The target is a lytic transglycosylase domain-containing protein from Rubrobacter, possibly a single domain of the full protein.

Target sequence: MSRKDFLKLGAAGVAGAILFAGAGRALARPRGSSLMEEFRAAARQYNVPVELLMAMGWVNTRWEMPPPHVSEYEPGNLHGTGIYGIMALVQNPSADTLGEASRLTGIPEETLKRDRAANIMGGAALLARARAAKHTPEPTPQARALSAVEGGPAYDAIAGVGGGELYRQQVADALRSGVSATTLAGERLTLPSQAGVL

The starting design is a 77-residue minibinder: MRWPWDDLEFDEEDEEEMEHNGPPIVQLWLMFYRLVDELDPDDEDGKWWFRKFEKYGPSIKRDVEQFLREIRRKRRR

Co-folded model of the target and the binder:
């Protein structure tokens, strides 16, 4: 569904293809990315803990990328919440972290909704922005991921992507216990327990 | 189909809290709960919904239960 929609553009250099970078001839790249590689790439790009991104993705969707069609917000409709992708980027009357992620990454909103790698980049960008805004004196990424339990900068960054106190606790619990699972597409991931790092 | 949450009870106030204040996984579950009879299991979106909730149903139920306990606890105060 996701990347395949962009392959229908047909001609190189079409404006729609530019909006979805690589749509025309990115055939090797969209198919070559594993979920683990996408988490690592986003963590490296934005200097955020890969473990935090993995914990959030697990809590949000169990590491599955929802089709954006099932998320579309419609007023008065019981079907769509405006919460998109594995990083839960939000666009509804209450919040616009999808738009914020688009501005921070330069990735179009439609791409953030449909492309798992882009969605993860968006989540990482929001975390990095939230970390910078707090001016934390000791910026170790691993310590910040685990500080979510203690109400530190990681907590605020998690809140900026979505969720309340319970969501933060769910992310912290995943970090403490670790997660090992295989996705529906057969991708096996392990988030090692972070309890020893506290 | 029999789901892990078939024995779960919640009222309109609970449902409003899940819809507006729930963590992402709880909001996603509520959407599936409301749509399940309308989903086409042969459609790609329907397949994704059914496969996800068949695989992850028990853990998602636990997250929903945790949220329900928390909102009910806060209401008593």
């Amino acid at each position: 569904m996701s990347r395949k929609d962009f392959l229908k553009l047909g001609a190189a250099g079409v404006a729609g293809a530019i909006l979805f970078a690589g749509a025309g001839r990115a055939l090797a790249r969209p198919r070559g990315s594993s979920l683990m590689e996408e988490f690592r790439a986003a963590a490296r790009q934005y200097n955020v803990p890969v473990e935090l991104l993995m914990a959030m993705g697990w809590v949000n969707t169990r590491w599955e990328m929802p089709p954006p069609h099932v998320s579309e917000y419609e007023p008065g409709n019981l079907h769509g919440t405006g919460i998109y992708g594995i990083m839960a980027l939000v666009q509804n009357p209450s919040a616009d972290t999808l738009g914020e992620a688009s501005r921070l990454t330069g990735i179009p909103e439609e791409t953030l909704k449909r492309d798992r790698a882009a969605n993860i980049m968006g989540g990482a960008a929001l975390l990095a922005r939230a970390r910078a805004a707090k001016h934390t004196p000791e910026p170790t990424p691993q310590a910040r991921a685990l500080s979510a339990v203690e109400g530190g900068p990681a907590y605020d960054a998690i809140a900026g992507v979505g969720g309340g106190e319970l969501y933060r606790q769910q992310v912290a619990d995943a970090l403490r216990s670790g997660v090992s699972a295989t996705t529906l597409a057969g991708e096996r991931l392990t988030l090692p327990s972070q309890a020893g790092v506290l | 189909m029999r789901w892990p949450w078939d024995d779960l009870e919640f009222d309109e106030e609970d449902e409003e809290e899940m819809e507006h204040n729930g963590p992402p996984i709880v909001q996603l579950w509520l959407m599936f709960y409301r749509l399940v009879d309308e989903l086409d299991p042969d459609d790609e979106d329907g397949k994704w919904w059914f496969r996800k909730f068949e695989k992850y149903g028990p853990s998602i139920k636990r997250d929903v239960e945790q949220f329900l306990r928390e909102i009910r606890r806060k209401r008593r105060r």

The site is rich in loops. The binder's second and third helices lie across the target's Asn60 to Val70, reaching His79 and Ile83, the helix carrying Leu166 and Tyr167, and the stretch from Thr182 to Leu184. All structures and outcomes here come from prediction, and nothing was measured. Every mutation is in the binder and is made on the best design so far.

## Trial 1: D45I and W49L

Asp45 rests on the target's Pro67 and Val70 and hydrogen bonds to His69, while Trp49 also covers Val70. By the model's reckoning, the double mutant is a far weaker binder than the starting design. Ile45 now meets the target's Val14, Ala15 and Ile18, and Leu49 has no lasting contact. Losing the hold around Val70 may be responsible.

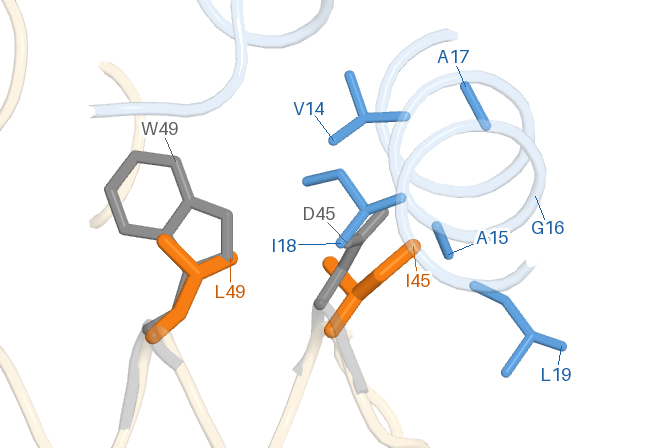
D45I and W49L near target residues Val14 to Leu19, with the old binder overlaid on the new pose (old side chains gray, new ones orange, target blue). In every panel, a dashed line is a polar contact in that particular model; only those that persist from model to model count as bonds in the text.

## Trial 2: L28P and Y56I

Leu28 only grazes the target's Asn60. Tyr56 lies against Trp58, Arg62 and Glu64, hydrogen bonding to the last two. This variant is predicted to bind far worse, and the model cannot place it confidently. Proline may disrupt the second helix, and isoleucine cannot make tyrosine's side-chain hydrogen bonds, so either could be responsible.

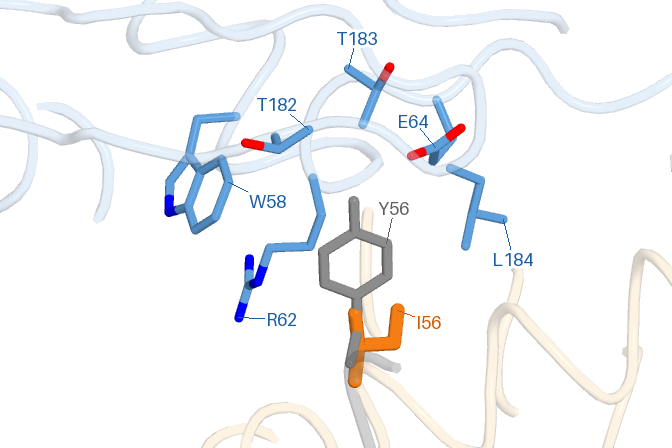
Y56I with the target's Trp58, Arg62, Glu64 and Thr182 to Leu184.

## Trial 3: I60T

Ile60 just brushes the target's Arg62. The computed effect of I60T on binding is strongly unfavorable. Thr60 brushes Arg62 too, but the binder's Trp48 loses the target's Met65, and Tyr56 loses its bond to the Arg62 backbone. Isoleucine may support the binder's own core, holding those residues in place.

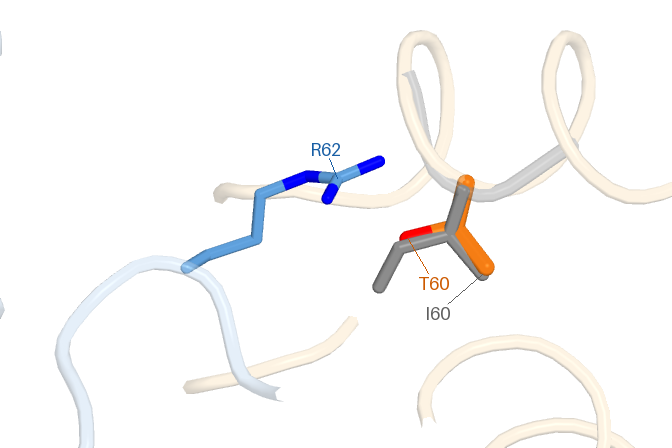
I60T beside the target's Arg62.

## Trial 4: Q27T and E70F

Gln27 touches the target's Ile83, and Glu70 has no stable partner there. With both mutations, the binder ends up binding better in the model, and both are kept. Thr27 sits against the target's Thr81, Phe70 covers Glu165 and Leu166, and the binder's Gln66 gains a hydrogen bond to Gln170. A ring plausibly suits the leucine better than an acid next to Glu165, though neither mutation is tested alone.

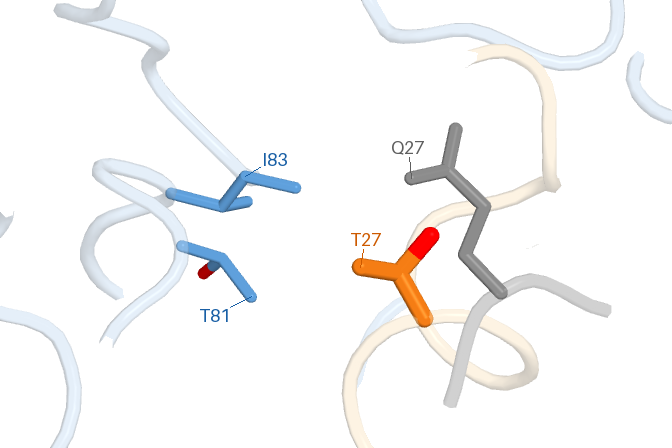
Q27T with the target's Thr81 and Ile83.

## Trial 5: K52R and Y56R

Lys52 hydrogen bonds to the target's Thr61 backbone, and Tyr56 sits among Trp58, Arg62 and Glu64. The predicted outcome is a loss of binding. Arg52 forms a salt bridge with Glu64 and touches Leu184, while Arg56 leaves Glu64 and bonds to the Thr182 backbone. These new interactions apparently do not repay those given up.

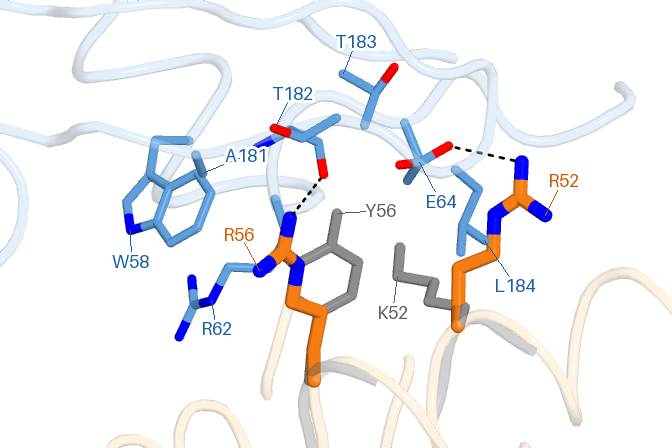
K52R and Y56R with the target's Trp58, Arg62, Glu64 and Ala181 to Leu184.

## Trial 6: P24S and S59Y

Pro24 nestles among the target's Asn60, Ala88, Val161 and Tyr167, and Ser59 hydrogen bonds to Arg62. The model rates this variant a much weaker binder than the best design so far and finds no reliable placement. Serine may underfill the proline's niche, or tyrosine may crowd Arg62.

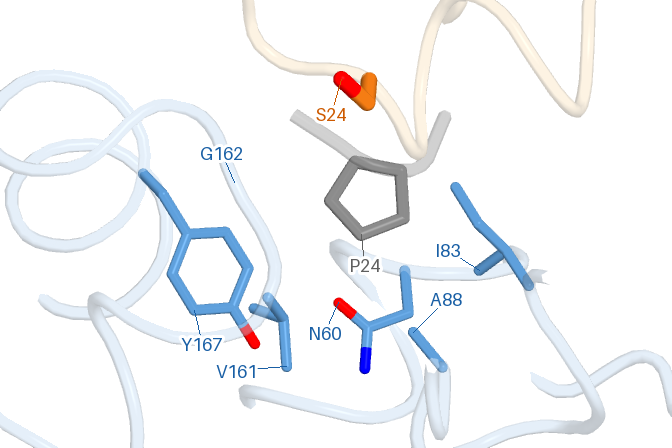
P24S overlaid on the earlier pose, with the target's Asn60, Ala88, Val161 and Tyr167.

## Trial 7: L35Q

Leu35 leans on the target's His79. For the L35Q variant, the interface is predicted to bind better, so the mutation is carried forward. Gln35 leans on the same histidine, and Tyr56 loses its bond to the target's Arg62 backbone. The contacts do not explain the gain, though an amide may suit a polar ring better than leucine does.

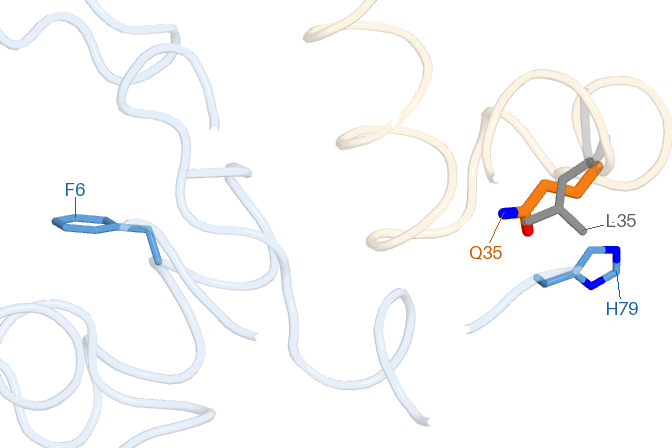
L35Q with the target's His79 and Phe6.

## Trial 8: Y56R

Tyr56 still touches the target's Trp58 and Arg62 and hydrogen bonds to Glu64. On its own, Y56R is computed to be strongly unfavorable. As in trial 5, arginine trades Glu64 for the Thr182 backbone. It also brings a positive charge beside Arg62, which probably makes it a poor substitute for the neutral ring.

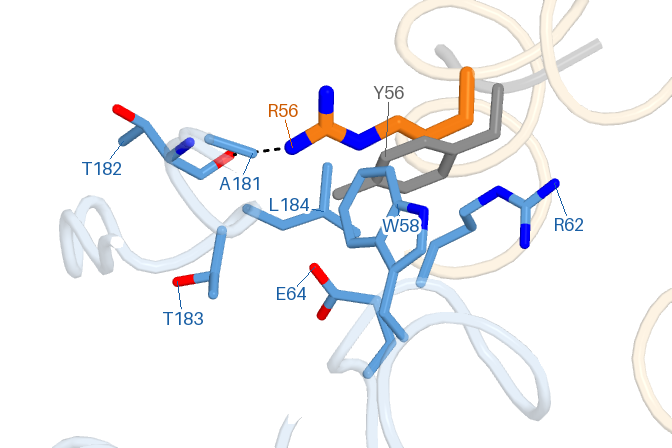
Y56R with the target's Trp58, Arg62, Glu64 and Ala181 to Leu184.

## Trial 9: Q35M

Gln35 rests against the target's His79. As for Q35M, the binder is expected to end up binding worse. Methionine keeps the contact, but like the original leucine it is nonpolar, which supports a preference for a polar side chain here.

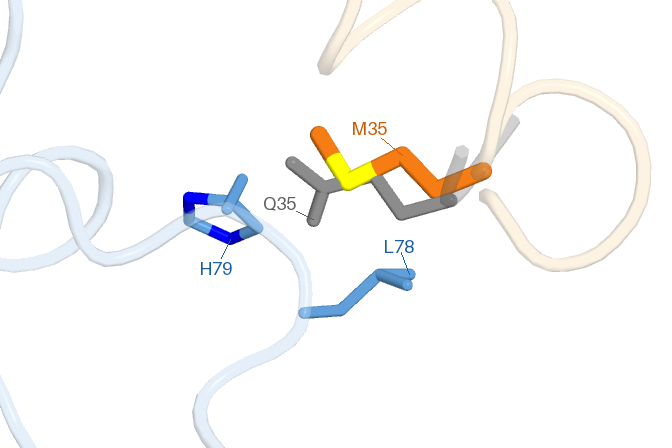
Q35M beside the target's Leu78 and His79.

## Trial 10: Q35M and E38L

Gln35 contacts the target's His79, which Glu38 only skims. The modelled result is a loss of binding. Met35 stays on His79, Leu38 makes no consistent contact, and the binder's Thr27 leaves Thr81. Q35M could account for the loss by itself, and E38L does not rescue it.

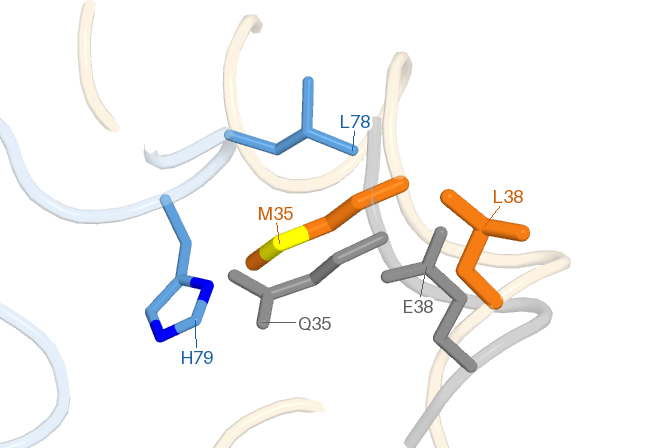
Q35M and E38L beside the target's Leu78 and His79.

## Trial 11: R51E

Arg51 lies on the target's Leu184 and hydrogen bonds to its backbone. By the model's reckoning, the R51E variant is about as good a binder as the best design so far, and it is not adopted. Glu51 keeps the packing without the bond, suggesting that neither that bond nor the charge matters much.

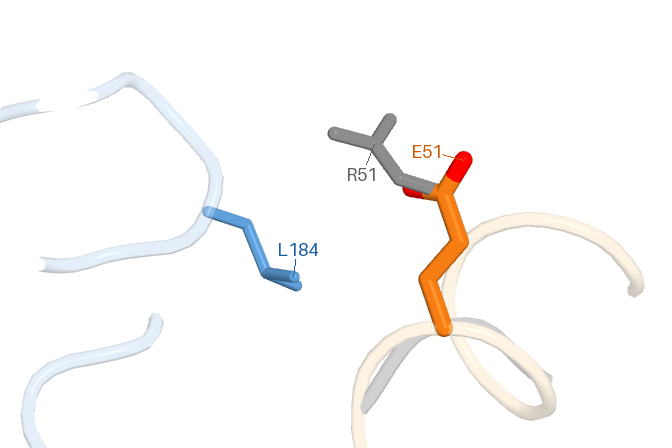
R51E against the target's Leu184.

## Trial 12: P24G and I60V

Pro24 fits against the target's Asn60, Ala88 and Tyr167, while Ile60 is marginally in touch with Arg62. The variant's interface is predicted to bind far worse. The binder shifts: Gly24 makes a backbone hydrogen bond to Asn60, Val60 has no lasting contact, and Ile25 comes off the target's Asn60 to Arg62. Both mutations remove nonpolar bulk, and glycine adds flexibility, so either may loosen the fit.

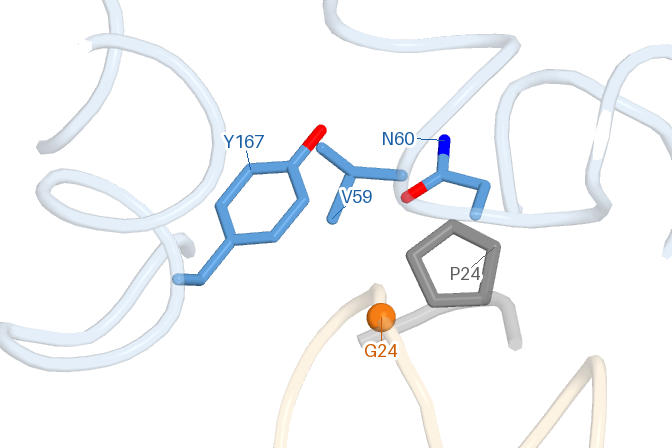
P24G with the target's Val59, Asn60 and Tyr167, the old binder overlaid on the new pose.

## Trial 13: I25V and R51W

Ile25 spans the target's Asn60, Thr61 and Arg62, and Arg51 packs and hydrogen bonds at Leu184. The pair is strongly unfavorable in the model. Val25 barely reaches Val59, Asn60 and Arg62, Trp51 stays on Leu184, and the binder's Lys52 loses its bond to Thr61. The shorter valine is a likely cause, although tryptophan's bulk could contribute.

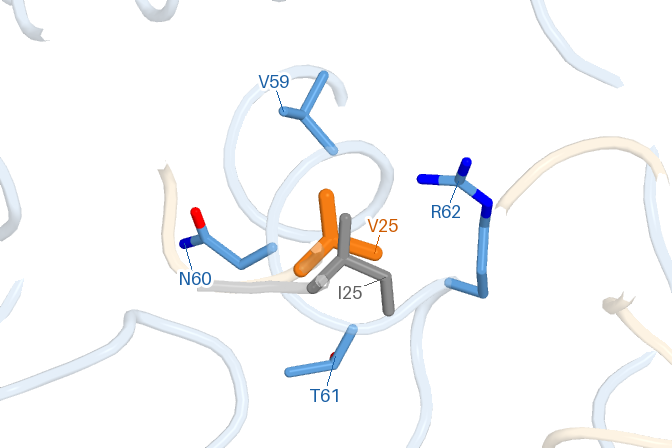
I25V with the target's Val59 to Arg62.

## Trial 14: W3L and Q35M

Trp3 has no regular contact with the target, and Gln35 sits on His79. Here the binder ends up with far worse predicted binding. Leu3 stays clear, Met35 keeps His79, and Arg51 loses its bond to the target's Leu184. The drop exceeds that of Q35M alone, hinting at an indirect role for Trp3 that the contacts do not reveal.

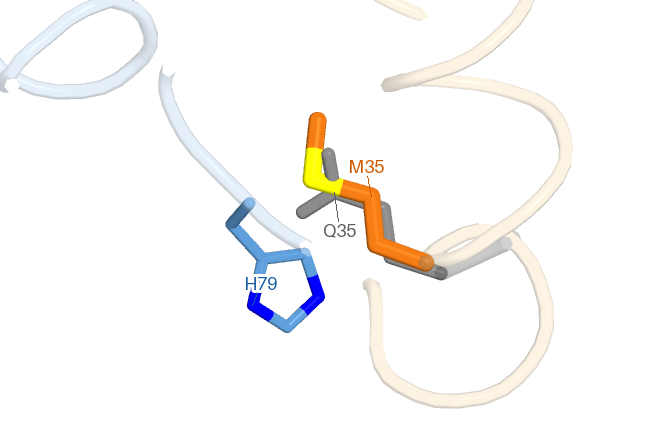
Q35M next to the target's His79.

## Trial 15: R34F and D45S

Arg34 lies on the target's Leu78 and hydrogen bonds to its backbone, while Asp45 touches His69 and Val70. The computed outcome is a large loss of binding. Phe34 leaves Leu78 and merely grazes His79, and Ser45 bonds to His69 but gives up Val70. Either lost contact may matter.

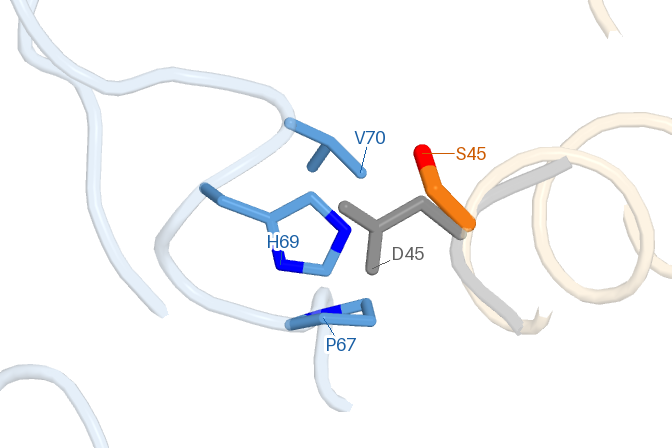
D45S with the target's Pro67, His69 and Val70.

## Trial 16: R34L

Arg34 both packs against and hydrogen bonds to the target's Leu78. The model makes the R34L variant about as good a binder as the best design so far, which stays unchanged. Leu34 retains only the packing, so the hydrogen bond appears dispensable.

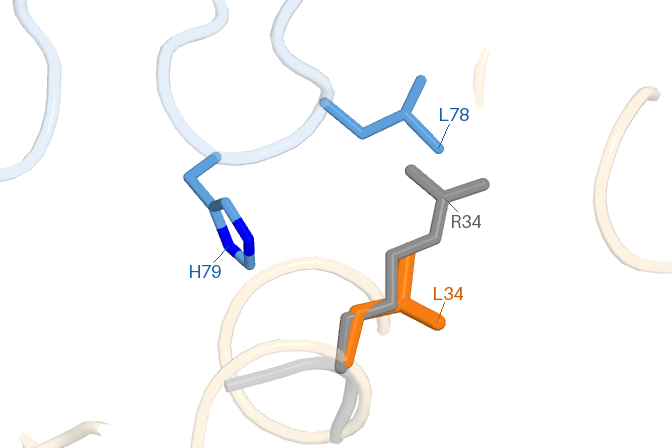
R34L with the target's Leu78 and His79, the old binder overlaid on the new pose.

## Trial 17: I25V and D63E

Ile25 covers the target's Asn60 to Arg62, and Asp63 forms a salt bridge with Arg62. For this variant, the modelled interface binds far worse. Glu63 preserves the bridge, while Val25 only skims Val59 and Asn60. A second large loss involving I25V suggests that isoleucine's extra carbon matters, though the mutation is never tested alone.

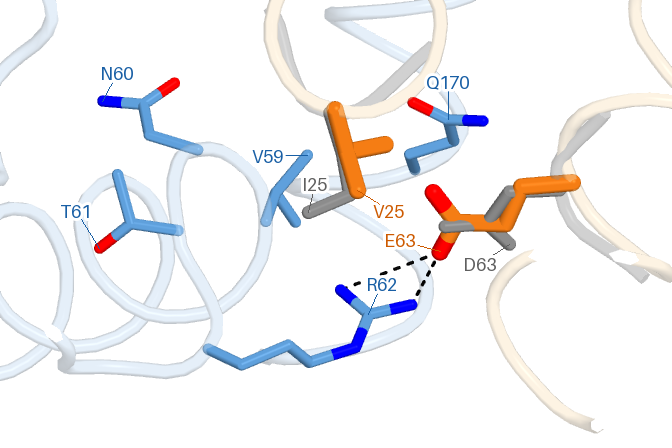
I25V and D63E with the target's Val59 to Arg62 and Gln170.

## Trial 18: K52F and R77Q

Lys52 hydrogen bonds to the target's Thr61 backbone, and the terminal Arg77 makes no persistent contact. The predicted effect on binding is favorable, and both mutations are kept. Phe52 lies across Thr61 and Glu64, while Gln77 stays off the interface. The ring's broad packing is the likelier explanation, but the two are not separated.

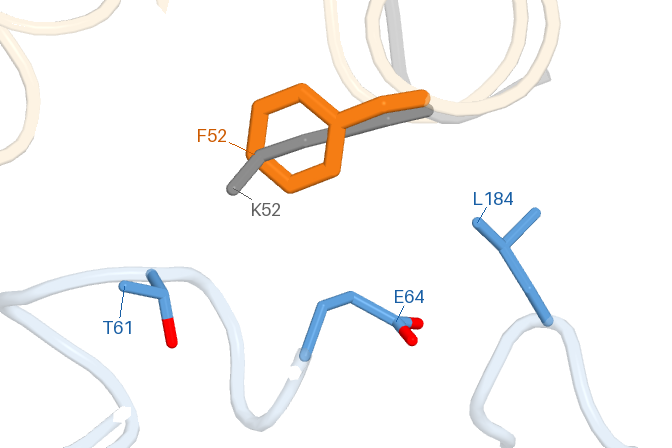
K52F with the target's Thr61, Glu64 and Leu184.

## The resulting design

The best design overall carries Q27T, L35Q, K52F, E70F and R77Q. It is predicted to bind far better than the starting design, with a confidently modelled interface.

Final sequence: MRWPWDDLEFDEEDEEEMEHNGPPIVTLWLMFYRQVDELDPDDEDGKWWFRFFEKYGPSIKRDVEQFLRFIRRKRRQ

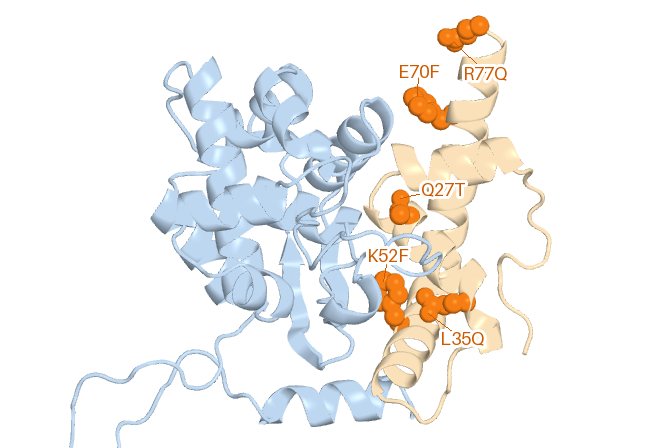
The final complex, with the target pale blue, the binder pale orange and side chains that differ from the start as orange spheres.

## What this target wants

The predictions favor close packing around the target's Asn60 to Glu64, supplied by the binder's Pro24, Ile25, Phe52 and Tyr56. Tyr56 also hydrogen bonds to Glu64, while Ser59 and Asp63 give Arg62 polar and acidic partners. Further out, the favored design sets Phe70 on the target's Leu166, Thr27 on Thr81, and Asp45, Trp48 and Trp49 along Pro66 to Val70. Beside the target's His79, glutamine at binder position 35 is preferred to leucine or methionine.

Binder positions 34 and 51 each tolerate a substitution that keeps the packing and drops the hydrogen bond. The clearest things to avoid are arginine at 56, threonine at 60 and methionine at 35. The predictions also argue against shrinking Pro24 or Ile25 and against replacing Asp45, although that evidence comes only from paired mutations.